# Designing a minibinder against a Clostridium replicase

The target is a replicase from Clostridium, possibly a single domain of it: MKIIRVNRGNGKTTELVKKSNKEWQYIICKDEQRVQIIMETAKWLKLDIPFPIIIKELPLRSIHIESVLVDDLDDVLESIIGKRIDYATTSCEIEG

The starting binder has 83 residues: NEAFLEVYRFLRSNRYLFTEEAESGEAFEEFKQAAKGLSTEAIKILIRYLEREVKALSKKHAKFRNVLKKQIFSLKQELGARQ

This is the structural model for those sequences.
Amino acid sequence: MKIIRVNRGNGKTTELVKKSNKEWQYIICKDEQRVQIIMETAKWLKLDIPFPIIIKELPLRSIHIESVLVDDLDDVLESIIGKRIDYATTSCEIEG
Amino acid sequence: NEAFLEVYRFLRSNRYLFTEEAESGEAFEEFKQAAKGLSTEAIKILIRYLEREVKALSKKHAKFRNVLKKQIFSLKQELGARQ
Repeated sequence: MKIIRVNRGNGKTTELVKKSNKEWQYIICKDEQRVQIIMETAKWLKLDIPFPIIIKELPLRSIHIESVLVDDLDDVLESIIGKRIDYATTSCEIEG
Repeated sequence: NEAFLEVYRFLRSNRYLFTEEAESGEAFEEFKQAAKGLSTEAIKILIRYLEREVKALSKKHAKFRNVLKKQIFSLKQELGARQ
């Protein structure tokens, strides 16, 4: 897993959309508001992407979805957990 | 765009029809009936997206590829019937 960190939030939705289009990978996001933002970004970039999946639809049962992209990692995790995360550790590569 | 929202809602409401277990029978007929409610523009968008799904699938998902190909074929027939 690779985590992309973008200062002040600039460009992270754009990067996610480009990767989703290039690899045809589903984006997991928090809610329908985030779906709309992501799809408007894709439309503005003139890129087709698979329609994002919201956390209410989890767990994914589709075996053909072997890996995913996640929009706003900490927000998605906190929404699934239902509590704020104070500390987290990771061995993932962090870019940015 | 209203047609994009139609496709999104269709996918959300019918997610269970987009699995390899939906290869034939009741599930396929349910897909065909649900798709008749889509506008012509929504059907065109859905075909485009499903064709990208087929292209992206690895070889080990042959059953799911067959489900998608049948769905695409039926959507194209529905477009033809509307002319």

The site on the target includes helical residues E32, V35, Q36, M39 and E57, and loop residues such as W24, Y26, D48 to I54, S62 to H64, and E66. The binder meets it mainly with helix 1, helix 3 and the loop after helix 3.

All structures here are computed, and every change in binding is a prediction rather than a measurement. Each mutant is made from the running best and compared with it, beginning with the starting binder. Mutations always refer to the binder.

## Mutant 1

What does Y49Q do? In helix 3, Y49 lies against target W24, D48, I49 and F51.

Result: Predicted binding is essentially unchanged, and the mutation is not kept. Glutamine still touches target W24 and F51 and adds hydrogen bonds to the backbone of target I49 and F51. These may make up for the lost ring.

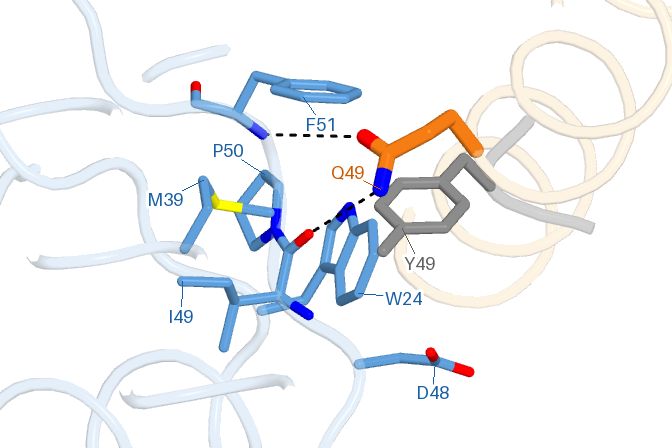
Y49Q near target W24, D48, I49 and F51, with the old side chain gray, the new one orange and target residues blue. Only one of the repeated predictions is pictured each time, with dashes for its possible hydrogen bonds; a bond that most other predictions lack is treated as absent in the text.

## Mutant 2

How do E53L, A56V and F64Y fare together? In helix 3, E53 touches target W24 and hydrogen-bonds to target Y26, while A56 rests on that same tryptophan. F64, in helix 4, contacts target H64.

Result: The mutant underperforms badly in silico. No reliable bound structure emerges, so the cause cannot be traced to any one mutation.

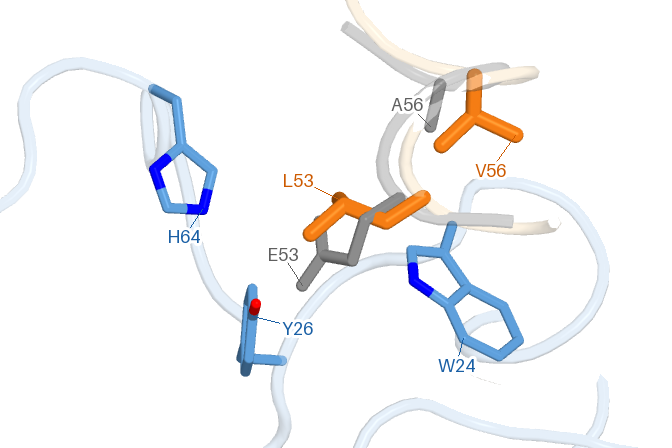
E53L and A56V with target W24, Y26 and H64.

## Mutant 3

What follows from F18V, E53Q and K60G? Loop residue F18 grazes target S62 and H64, E53 contacts target W24 and Y26, and loop residue K60 forms a salt bridge with target E66.

Result: Computed binding goes down. Q53 hydrogen-bonds to both target aromatics, but V18 and G60 make no lasting contact. The missing salt bridge is one plausible cause.

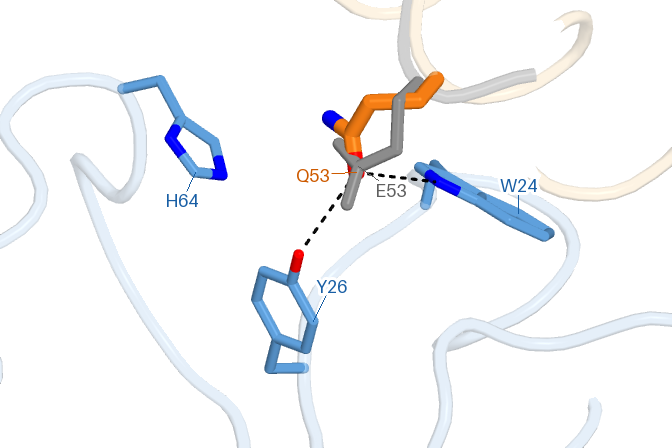
E53Q with target W24, Y26 and H64.

## Mutant 4

What is the effect of F4M, V7G, R15M and R48S? In helix 1, F4 and V7 lean on target F51, and R15 pairs with target E57. In helix 3, R48 pairs with target D48.

Result: Predicted binding is greatly reduced, and the model cannot place the binder with confidence. Removing the positive charges could matter, as could putting helix-weakening glycine in helix 1.

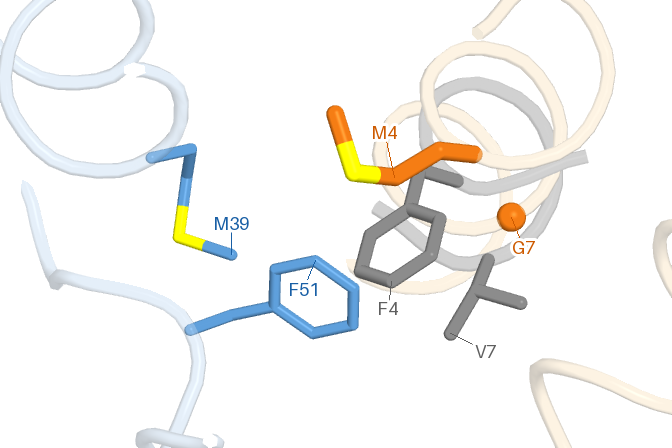
F4M and V7G with target M39 and F51.

## Mutant 5

How does the binder respond to F4N, E53D and F64H? The original residues contact target F51, the target W24/Y26 pair and target H64, respectively.

Result: Computed binding falls sharply, leaving no dependable structure to inspect. Trading both phenylalanines for polar residues may cost hydrophobic contact, though the shorter acid could also contribute.

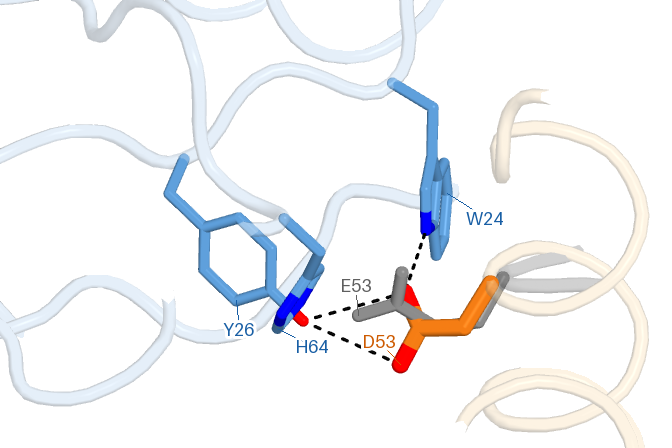
E53D with target W24, Y26 and H64.

## Mutant 6

What about F4Y alone? It adds a hydroxyl to a helix 1 ring that sits against target F51.

Result: The mutant performs much like the running best in silico and is set aside. Y4 keeps the contact with target F51, suggesting that either ring serves and the hydroxyl adds little.

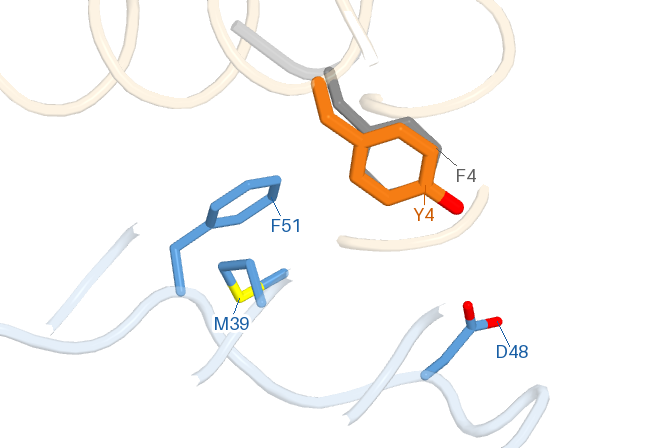
F4Y with target M39, D48 and F51.

## Mutant 7

What does the opposite swap, Y8F, do? Y8, also in helix 1, touches target E32, V35 and F51.

Result: Predicted binding holds about level, so Y8 stays. F8 retains those contacts and reaches target I54, while binder R9 replaces R12 as the salt-bridge partner of target E32. The gains and losses appear to cancel.

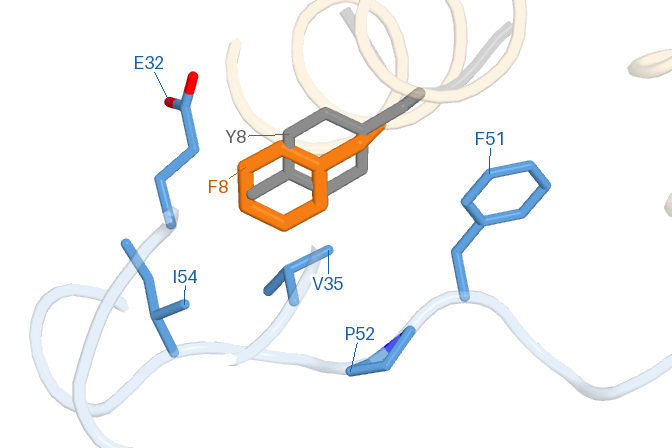
Y8F with target E32, V35, F51, P52 and I54.

## Mutant 8

What comes of L5W, A34L and R52K? Neither L5 in helix 1 nor A34 in helix 2 makes steady contact with the target. R52, in helix 3, touches target W24 and hydrogen-bonds to the backbone of target N21.

Result: Predicted binding is improved, and all three mutations enter the running best. W5 covers target V35, Q36 and M39. K52 still touches target W24 and takes over the salt bridge to target D48 from binder R48, while L34 stays off the interface. The surface buried by tryptophan is a likely contributor, but its share is not isolated.

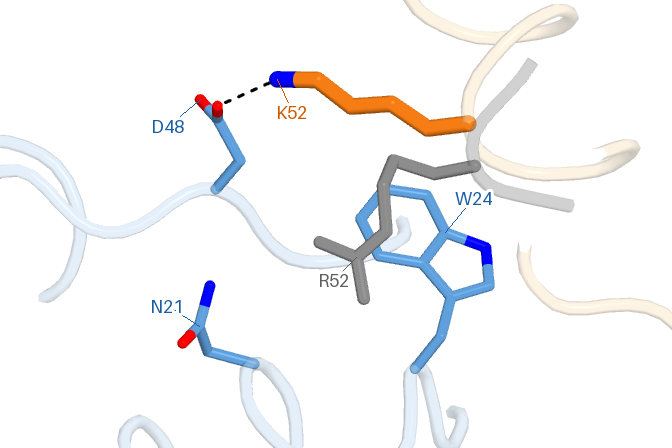
R52K with target N21, W24 and D48.

## Mutant 9

Where do W5R, L11I, K60D and H61A lead? In helix 1, W5 covers target V35, Q36 and M39, and L11 touches target F51. In the loop, K60 and H61 both bond to target E66, with H61 also against target I63 and H64.

Result: Computed binding drops steeply. I11 still reaches target F51, but R5, D60 and A61 all lose their hold. Weakening separate parts of the interface at once probably explains the size of the drop.

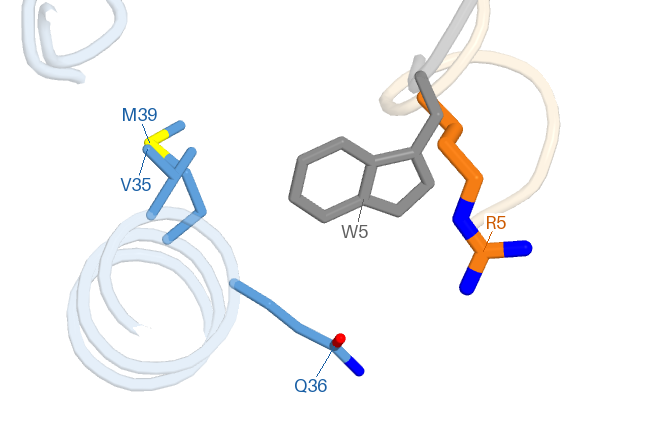
W5R with target V35, Q36 and M39.

## Mutant 10

What does H61L do by itself? This loop histidine lies against target I63 and H64 and hydrogen-bonds to target E66.

Result: The mutant underperforms in silico. Leucine preserves the packing but cannot make the hydrogen bond, and binder K60 loses its salt bridge to target E66 too. A polar residue seems better suited to this acidic neighbour.

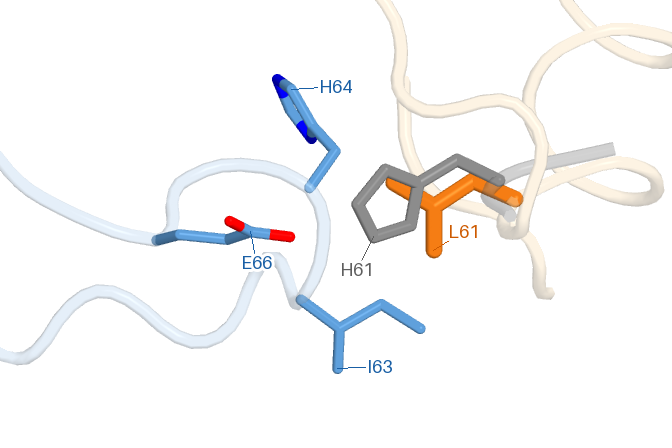
H61L with target I63, H64 and E66.

## Mutant 11

How do K52V, K60R and F64H combine? K52 touches target W24 and pairs with target D48, K60 pairs with target E66, and F64 contacts target H64.

Result: Predicted binding is much reduced, with no trustworthy placement of the binder. Valine cannot form a salt bridge and suits helices poorly, but the other mutations may share the blame.

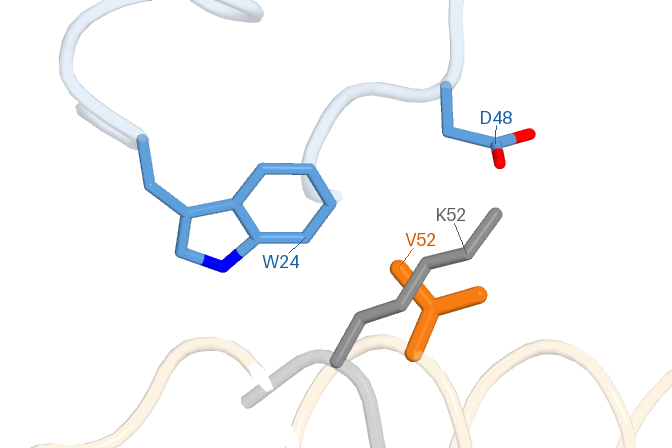
K52V with target W24 and D48.

## Mutant 12

What happens with V7A, R15E, Y49F and K52R? V7 touches target F51, R15 pairs with target E57, and K52 contacts target W24 and D48. Y49 rests on target W24, P50 and F51 and now hydrogen-bonds to the backbone of the last.

Result: Computed binding goes down. A7 and E15 only brush their partners, F49 keeps packing but lacks the hydrogen bond, and R52 touches target W24 without the salt bridge. The lost polar contacts are the likeliest explanation.

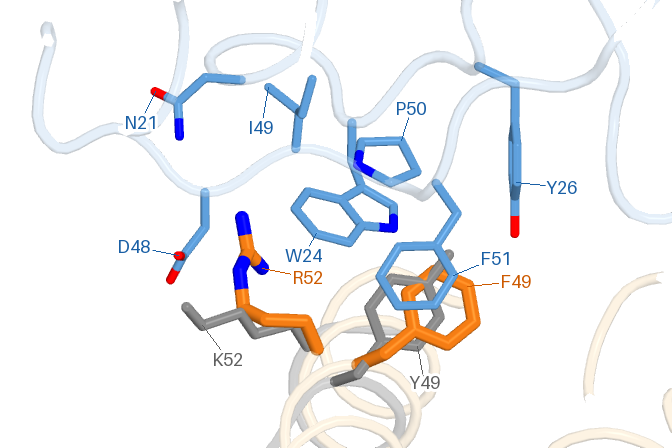
Y49F and K52R with target W24, Y26, D48, P50 and F51.

## Mutant 13

What do R15I, E20D and Y49F do together? R15 pairs with target E57, loop residue E20 touches target I63 and bonds to its backbone, and Y49 bonds to the backbone of target F51.

Result: In silico, this mutant underperforms by a wide margin. I15 leaves the target, D20 and F49 lose their hydrogen bonds, and binder F4 comes away from target M39 and F51. Binder R12 picks up target E57, apparently without making up the loss.

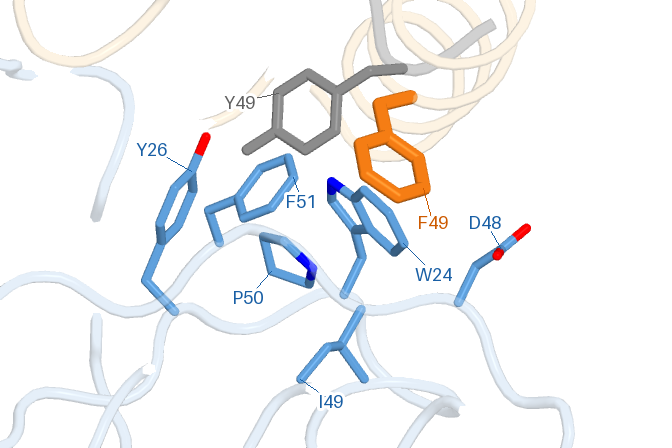
Y49F with target W24, D48, P50 and F51.

## Mutant 14

How do F4A, W5L, Y49H and K52R affect the interface? F4 and W5 together cover target V35, Q36, M39 and F51. Y49 contacts target W24, P50 and F51, and K52 contacts target W24 and D48.

Result: Predicted binding is reduced. A4 scarcely reaches target F51, L5 touches only target Q36, and H49 lacks the backbone hydrogen bond. Since R52 keeps the salt bridge, the smaller side chains are the more likely cause.

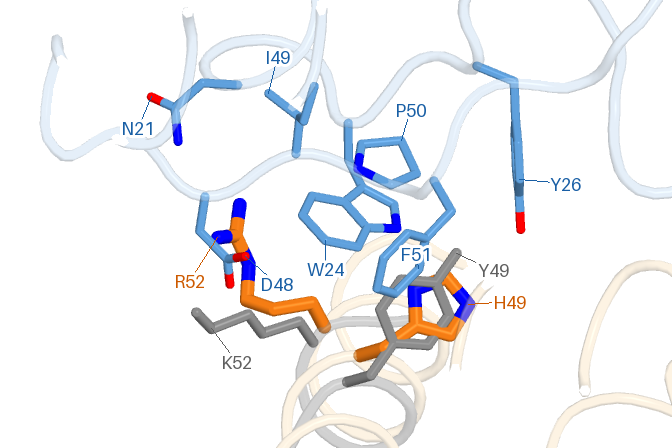
Y49H and K52R with target W24, D48, P50 and F51.

## Mutant 15

What does V7E do alone? V7 sits in helix 1 against the ring of target F51.

Result: Computed binding goes down sharply. E7 still touches target F51, and the modest contact changes elsewhere do not explain so large a fall. A charge beside this hydrophobic ring may be costly because it must shed water.

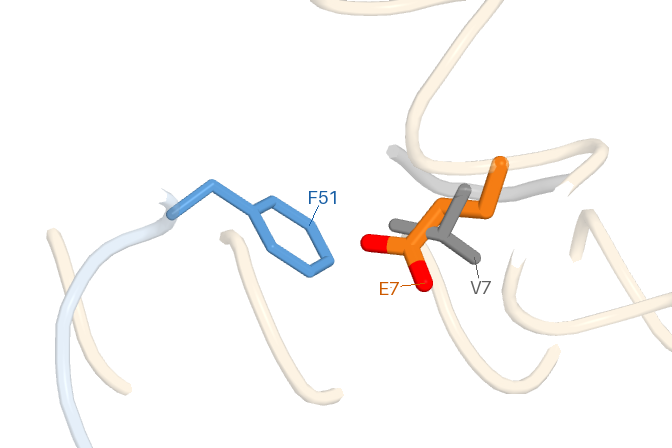
V7E beside target F51.

## Mutant 16

What is the outcome of R15Q, L57I and K60E? R15 and K60 form salt bridges with target E57 and E66, respectively, and loop residue L57 touches target H64.

Result: The mutant strongly underperforms in silico, and its bound position is uncertain. Neither Q15 nor E60 can pair with a glutamate by charge, and E60 might repel one.

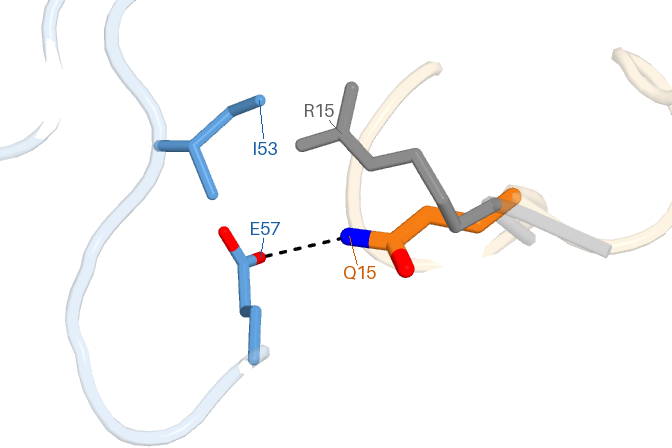
R15Q with target I53 and E57.

## Mutant 17

What does R15E do on its own? It reverses the charge of the helix 1 residue paired with target E57.

Result: Predicted binding is severely reduced. E15 sits close to the like charge of target E57, and binder R12 switches to that glutamate from target E32. Repulsion in place of attraction is the likely reason, consistent with the poor showing of every mutant that replaces R15.

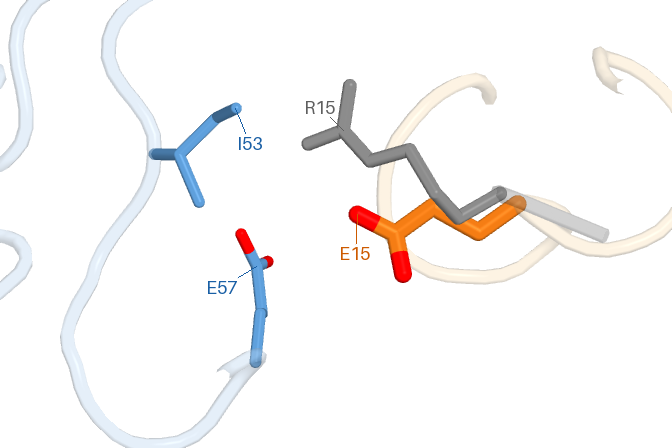
R15E with target I53 and E57.

## Mutant 18

How do V7A, T19Q, I45V and E53M fare? V7 touches target F51, and loop residue T19 grazes target S62. In helix 3, I45 has no steady partner, while E53 hydrogen-bonds to target W24 and Y26.

Result: The mutant outperforms the running best in silico and replaces it, carrying all four mutations forward. Q19 hydrogen-bonds to target S62, M53 lies against target Y26, and V45 brushes target F51, which A7 and binder L11 no longer press against. Binder Y8 gains a hydrogen bond to the backbone of target P52, and binder R9 pairs with target E32. The new bonds and methionine's flexible fit against a ring may both help, but no single mutation can be credited.

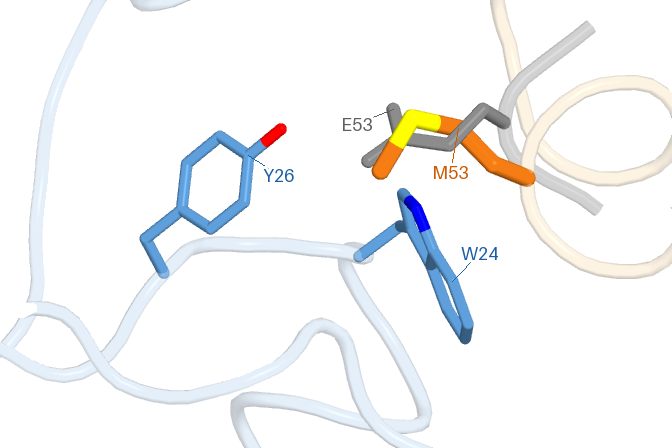
E53M with target W24 and Y26.

## Mutant 19

What does L11V do? In the running best, this helix 1 leucine only skims target F51.

Result: Computed binding goes up, and V11 is kept. Although smaller, valine rests properly against target F51, while binder M53 shifts from target Y26 to W24. The compact side chain may let helix 1 settle more snugly.

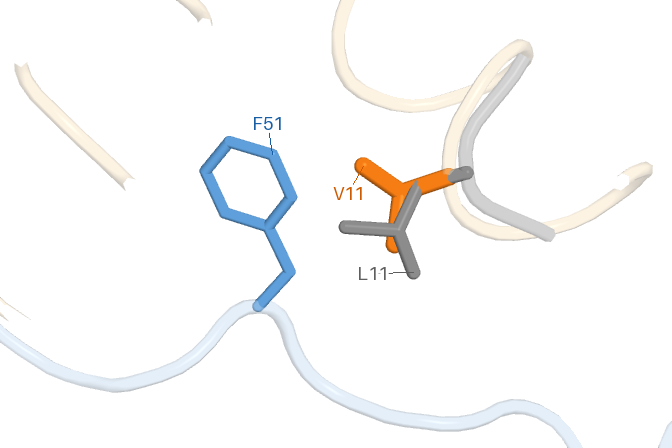
L11V beside target F51.

## The final design

Mutant 19 is the best overall, carrying L5W, V7A, L11V, T19Q, A34L, I45V, R52K and E53M. Its predicted binding is far better than that of the starting binder, and its interface is modelled with confidence.

Final sequence: NEAFWEAYRFVRSNRYLFQEEAESGEAFEEFKQLAKGLSTEAIKVLIRYLEKMVKALSKKHAKFRNVLKKQIFSLKQELGARQ

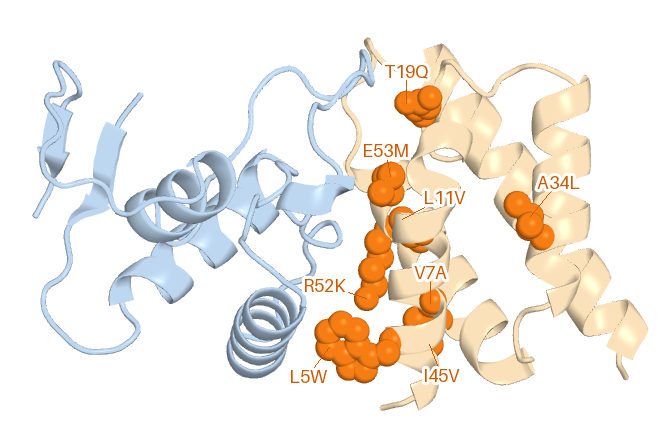
The final complex, with the target pale blue, the binder pale orange and side chains that differ from the start shown as orange spheres.

## What this target wants

The predictions favor a hydrophobic core around target F51, built from binder F4, Y8, V11 and Y49, with W5 extending it over target V35 and Q36. Either phenylalanine or tyrosine serves at 4 and 8. Position 49 does best with a side chain that can hydrogen-bond to the target backbone, as tyrosine and glutamine do.

Around that core, they favor positive charges facing the target's acids: binder R9 and R12 at target E32, R15 at target E57, K52 at target D48 and K60 at target E66. Only R15 is tested alone. Binder M53 and A56 cover target W24, while Q19, E20, E21, H61 and F64 line the target loop from S62 to H64.

The clearest things to avoid are glutamate at binder positions 7 and 15 and leucine in place of H61. Shrinking the aromatics at 4 and 5 or removing the positive charge at 60 also looks unfavorable in the predictions, though that evidence comes only from combined mutations.